Biochemist: A phenylalanine sits amid the aliphatic and polar side chains of this site, on a PIN domain-containing protein from Selenomonas. The binder is a 63-residue minibinder.

Target sequence: MRLYFDCCCYNRPFDDQSQQRIHDESEAILSLINRAAACGDTILDSSILRLEIERISEPVKKAKVQQLHRIASEVITYAPETRRRAEEIRQMTAIHEMDSLHLASAEFGNADVFLTTDMKLLKSCRNAGLHVRVMNPVSYLAEVIEHDGY

Starting binder: MKLNIILDVFEGLLEAIAKFVANAKSEKDRKKYQKEYDDFAQYYLDFKMAFLKRELAEELAAQ

A model of the two together, with the target as the first chain:
Amino acid sequence: MRLYFDCCCYNRPFDDQSQQRIHDESEAILSLINRAAACGDTILDSSILRLEIERISEPVKKAKVQQLHRIASEVITYAPETRRRAEEIRQMTAIHEMDSLHLASAEFGNADVFLTTDMKLLKSCRNAGLHVRVMNPVSYLAEVIEHDGY
Amino acid sequence: MKLNIILDVFEGLLEAIAKFVANAKSEKDRKKYQKEYDDFAQYYLDFKMAFLKRELAEELAAQ
């Protein structure tokens, strides 16, 4: 499987874990990363991810995200087609420019799943004509466990 | 004990935060980064202990 975690996923393990949803999402993300290392899944990196992480202003938060992000193993190269596809996504949906660039990058990288904890983005991606599945990490982990635990 | 890639990431992060402490330019910043280090060190220990407990339980169940 080829997995694209958006930036919010790399942040989530370092968020306040007192809310059950945040804790569950964090555990799912870390489990999926560990499973990828064991099962040979590819965790995709991209120029868009690197740009967003570089813009994190809080130094310790940035270091935390950078360290976890280093587990990504394949870089999606920027292409002019990425920008054109992101604009198409923006015109068809209410998705903001940065998220549209992430989605376009995931499509070009042949991602099987785009993973996000952003509930507004998940809602906006329904029936949006995307070429990648967009899922919450908890939902995806549950699907993978059910398939493997057979 | 199986290798856990997350443990390696978290160990590297402890080293990175320690550099913020060592390189702090004011006592206010040093105390802030020391607190970040202490908090993350505790989180790392809790995570590692949970992982080791799960590994032990899996080994016992496999016997």

What kind of evidence do we have?

Structural biologist: Every structure and outcome here reflects how a computation sees the interface, and none is a laboratory measurement. That phenylalanine is the target's F14, which meets both binder helices. Each candidate is compared with the baseline, the best design so far.

Biochemist: Binder I6, in the first helix, rests against target L30 and I33. Should I expect I6H to leave binding intact, or change it?

Structural biologist: Change it, for the worse, in the prediction. No reliable placement emerges. Polar histidine probably suits that hydrophobic patch poorly.

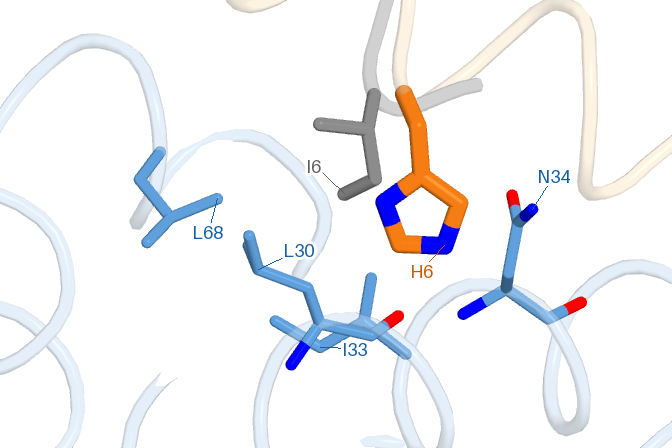
I6H overlaid on the earlier pose near target L30, I33, N34 and L68, with the old side chain gray, the new one orange and target residues blue. Here and below, any dashes link polar atoms that lie close in one sampled model; the text counts only contacts that most of the models share.

Biochemist: Binder E36, in the second helix, touches target V60 and forms a salt bridge with K64, but lies near the like-charged E58. True or false: E36F changes binding very little.

Structural biologist: False; predicted binding deteriorates. The pose becomes uncertain, perhaps because an aromatic ring cannot replace the charge pairing.

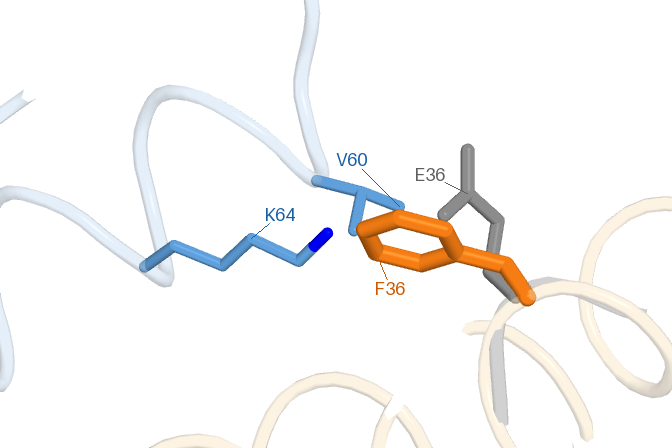
E36F overlaid on the earlier pose, with target V60 and K64.

Biochemist: Does E36L, putting a smaller hydrophobe beside target V60, make this a better binder?

Structural biologist: No, a worse one, as modelled. It also lacks a dependable pose, so ring bulk is unlikely to be the whole problem.

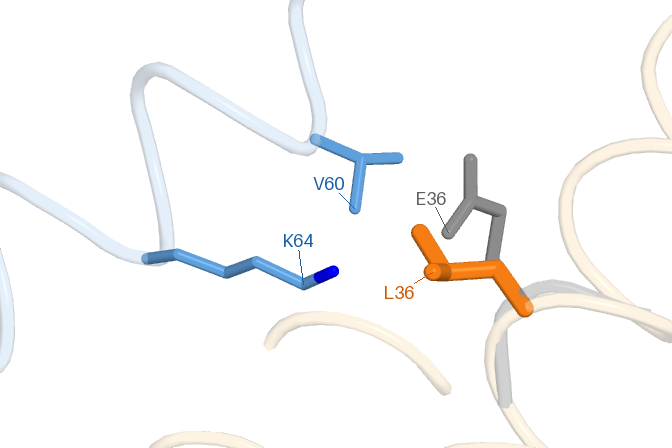
E36L overlaid on the earlier pose, with target V60 and K64.

Biochemist: Binder Y43, in the second helix, grazes target P13 and L30. Should I expect Y43I to leave binding intact?

Structural biologist: No, expect it to weaken. The binder's placement is unclear; branched isoleucine may lack the reach or polar tip useful here.

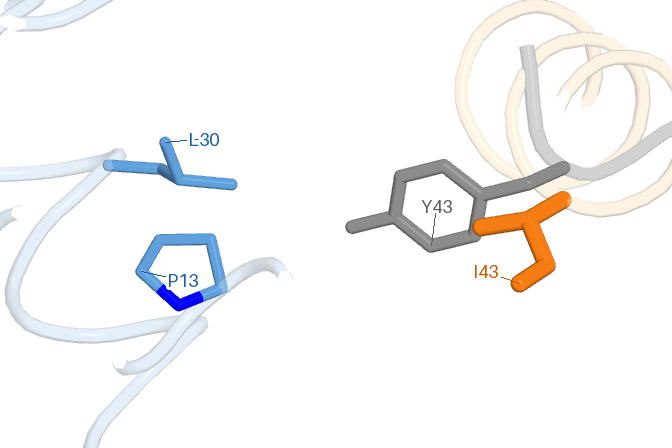
Y43I overlaid on the earlier pose, with target P13 and L30.

Biochemist: E36N keeps a polar residue where glutamate meets target V60 and K64. True or false: binding changes very little.

Structural biologist: False; computed binding worsens, with no convincing pose. Polarity alone seems insufficient, which points to glutamate's charge or length.

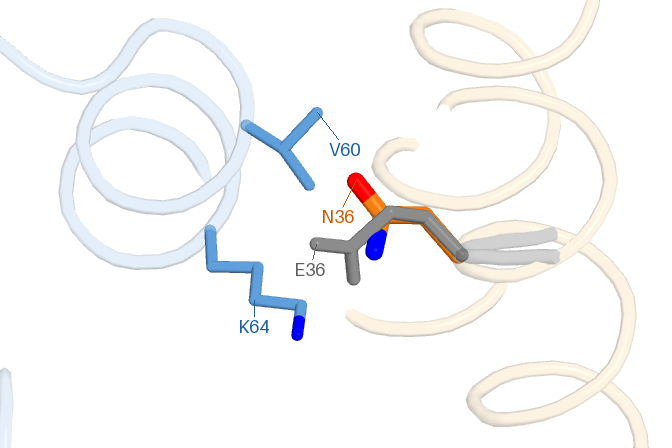
E36N overlaid on the earlier pose, with target V60 and K64.

Biochemist: Binder F20, in the first helix, lies against target P59 and A63. Does F20I make a better binder?

Structural biologist: Yes, a far better one by prediction, and it becomes the baseline. I20 contacts target P59 and V60, and binder Y33 also reaches P59, although binder I5 loses its backbone hydrogen bond to target N34. The compact side chain may let the helices seat more snugly.

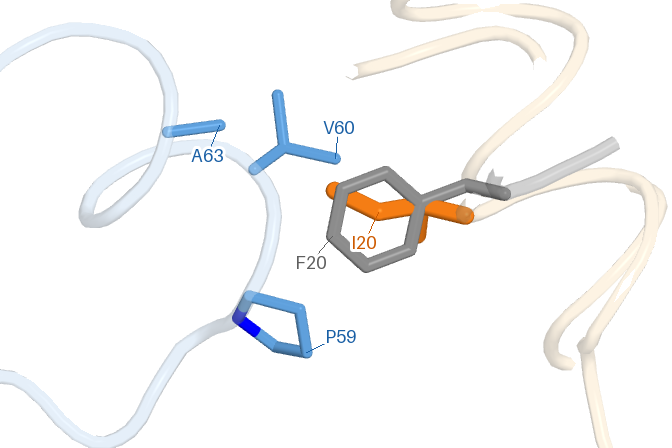
F20I with target P59, V60 and A63.

Biochemist: A turn away, binder A16 only brushes target A63 and Q67. Should I expect A16E to preserve binding, or change it?

Structural biologist: Change it for the better, as computed, so it is carried forward. E16 lies along target Q67, while binder I5 regains its hydrogen bond and its packing against target I33. The longer side chain plausibly covers surface beyond alanine's reach.

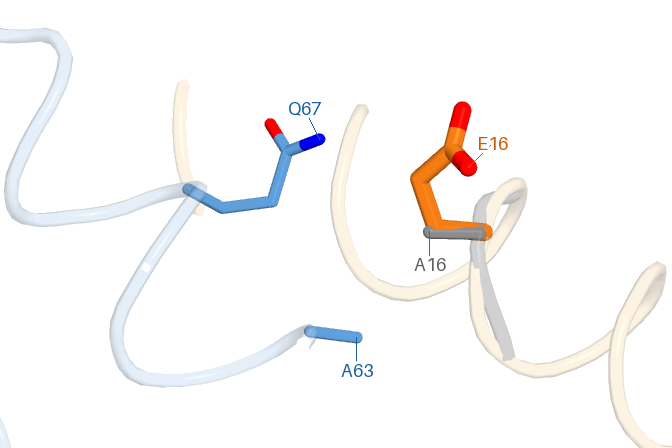
A16E with target A63 and Q67.

Biochemist: Binder I20 sits against target P59 and V60. True or false: I20M makes little difference.

Structural biologist: False; predicted binding deteriorates sharply. Methionine touches the same pair, but binder E16 and Y33 lose their packing against target Q67 and P59, respectively. Binder E36 recovers its salt bridge without rescuing the design. Isoleucine's compact, branched shape seems to fit better than a flexible chain or a ring.

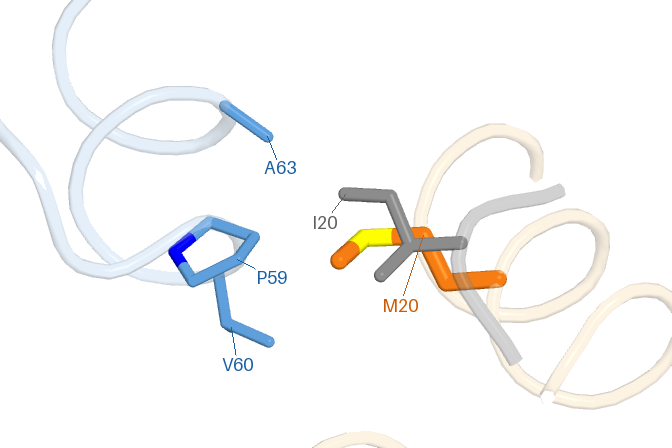
I20M with target P59, V60 and A63.

Biochemist: Binder F10, in the first helix, contacts target F14 and L30. Does F10M improve the binder?

Structural biologist: No, it is predicted to be worse. M10 keeps only F14, and binder I5 loses its hold on target N34 and A37, though binder Y43 gains a hydrogen bond to the target's P13 backbone. The ring probably fills this space better.

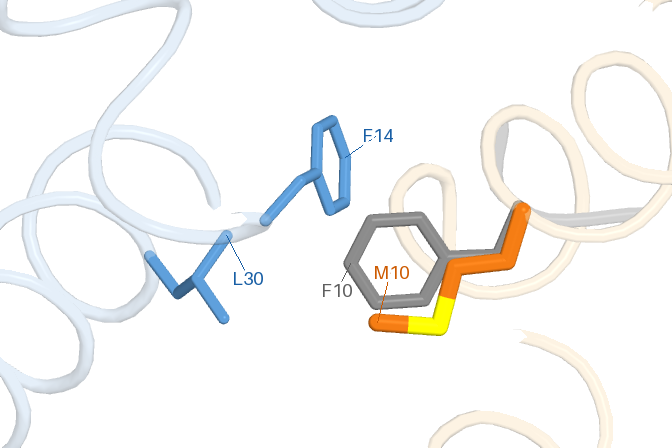
F10M with target F14 and L30.

Biochemist: Binder E16 leans on target Q67. Should I expect binding to hold with E16L, or change?

Structural biologist: Expect a change for the worse. Leucine still meets Q67, so the contacts don't explain it. A charged group may simply suit this polar neighbour better.

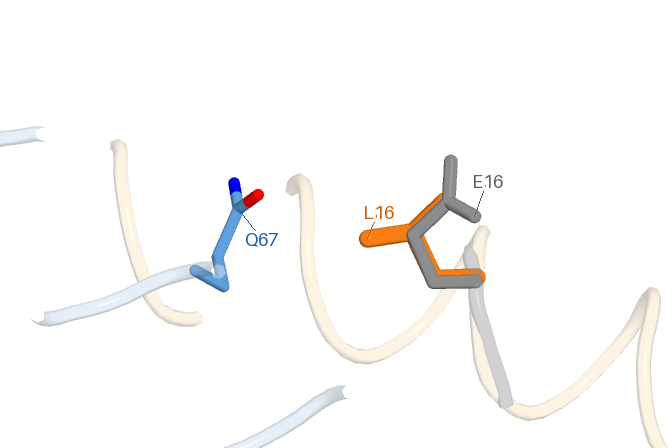
E16L with target Q67.

Biochemist: Binder Y43 skims target P13, Q17 and L30. True or false: Y43Q changes binding very little.

Structural biologist: True, in the prediction, and the baseline keeps tyrosine. Glutamine hydrogen-bonds to the target's P13 backbone. Its polar tip may be why it is tolerated where isoleucine is not.

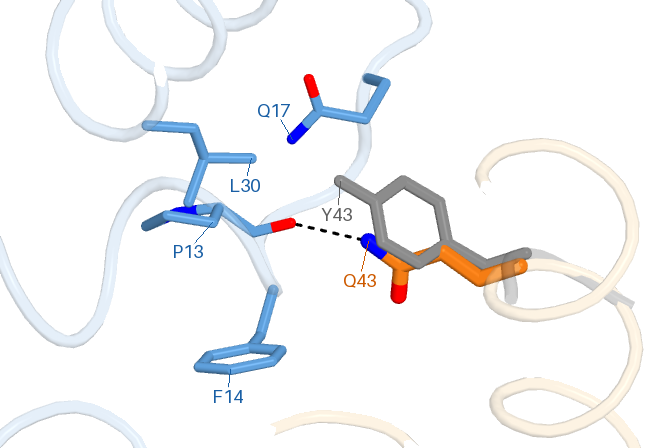
Y43Q with target P13, F14, Q17 and L30.

Biochemist: Binder L13, in the first helix, nestles among target F14, A63, K64 and Q67. Does L13I make a better binder?

Structural biologist: Yes, modelled binding improves, and the mutation joins the baseline. I13 keeps those partners except A63. Binder F40 gains contact with target K64, while binder Y33 loses target P59. Moving the branch point may adjust how both helices settle.

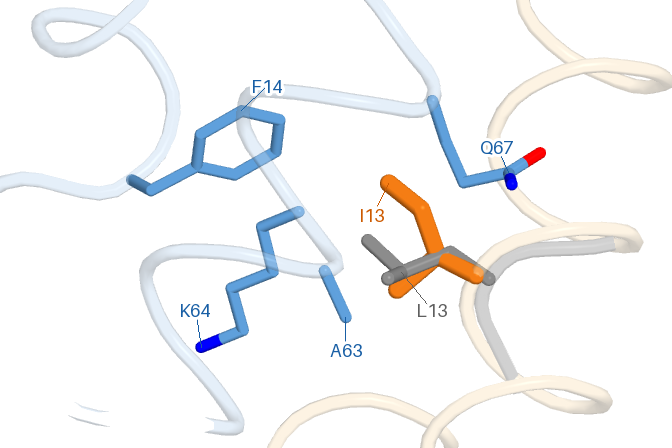
L13I with target F14, A63, K64 and Q67.

Biochemist: Binder E36 now touches target V60 and remains near E58, without the salt bridge. Should I expect E36I to leave binding intact?

Structural biologist: No, predicted binding becomes far worse. Isoleucine retains V60 and removes the like-charge pairing, so the contacts offer no explanation. Glutamate may contribute through longer-range electrostatics or solvation.

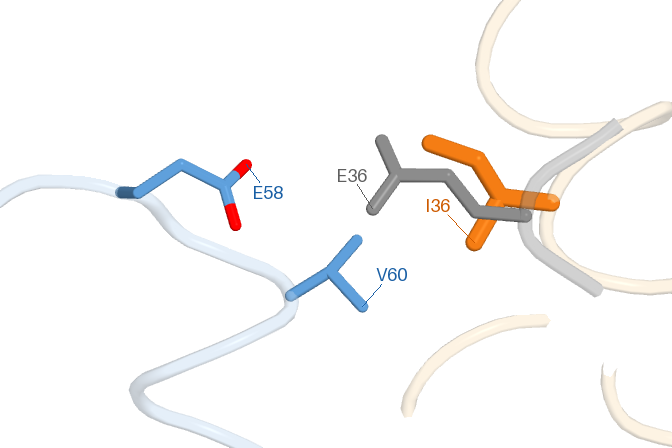
E36I with target E58 and V60.

Biochemist: In this baseline, binder Y43 hydrogen-bonds to the target's P13 backbone. True or false: Y43Q changes little here.

Structural biologist: True; computed binding is about the same, and tyrosine stays. Glutamine makes the same backbone contact, apparently doing the same job.

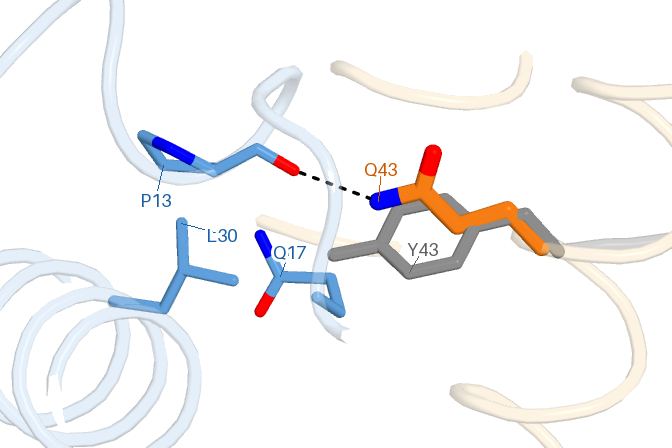
Y43Q with target P13, Q17 and L30.

Biochemist: Binder L3, in a loop before the first helix, scarcely reaches target N34. Does L3Y make a better binder?

Structural biologist: No, it is predicted to be much the same, so leucine remains. Tyrosine also just grazes N34, probably too lightly to matter.

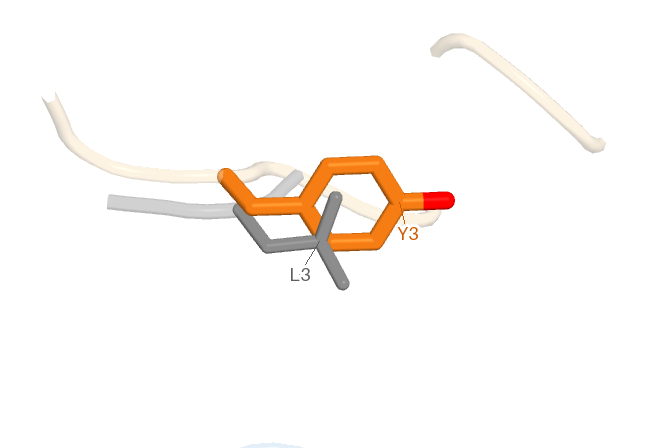
L3Y, with no target residue close enough to draw.

Biochemist: Binder E15, in the first helix, has no consistent target partner. Should I expect E15V to leave binding intact, or change it?

Structural biologist: Leave it intact, as modelled, and the baseline is unchanged. Valine finds no steady partner either, suggesting that the position lies outside the interface.

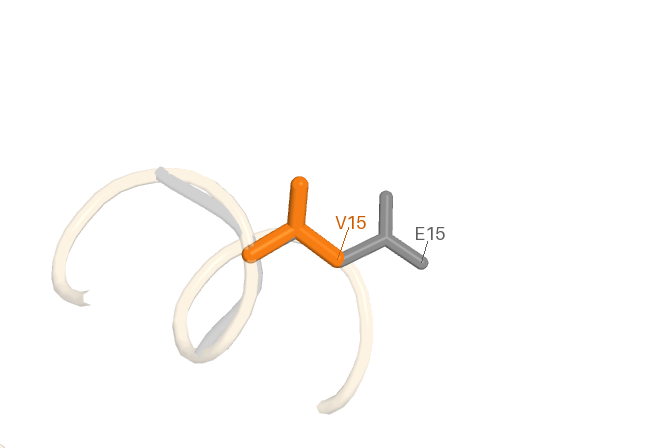
E15V, with no target residue close enough to draw.

Biochemist: Which design comes out best overall?

Structural biologist: The one combining F20I, A16E and L13I. Its predicted binding is far better than the starting design's, and its interface is modelled with confidence.

Final binder: MKLNIILDVFEGILEEIAKIVANAKSEKDRKKYQKEYDDFAQYYLDFKMAFLKRELAEELAAQ

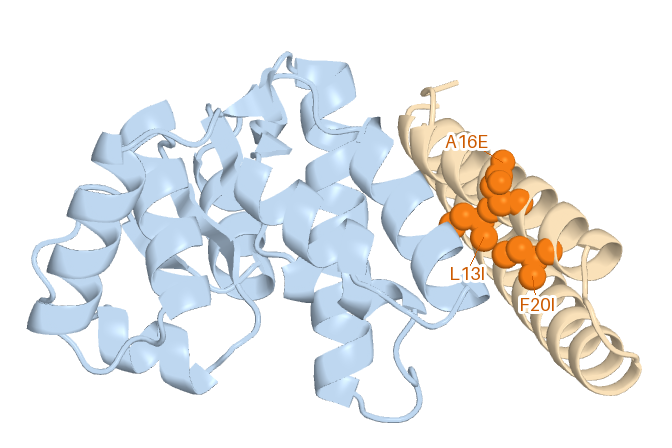
The final complex, with the target pale blue, the binder pale orange and the side chains changed by L13I, A16E and F20I as orange spheres.

Biochemist: So what does this target want from a binder?

Structural biologist: The predictions favor a hydrophobic stripe along the binder's first helix. Binder I5 and I6 cover target L30, I33 and A37, binder V9 meets target Q67 and L68, and binder I17 meets target V60. Shape matters within that stripe: an aromatic ring is preferred at binder position 10 and isoleucine at 13, both against target F14, with another isoleucine at 20 against target P59 and V60. Binder Y33, F40 and F47 add packing from the second helix, though no candidate tests them.

Alongside, the predictions favor glutamate at binder positions 16 and 36, and tyrosine or glutamine at 43, able to hydrogen-bond to the target's P13 backbone. Binder positions 3 and 15 tolerate the mutations tried. The choices to avoid in the binder are histidine at 6, methionine at 10 or 20, phenylalanine at 20, leucine at 16, isoleucine at 43 and uncharged replacements for E36, however awkward its closeness to target E58 looks.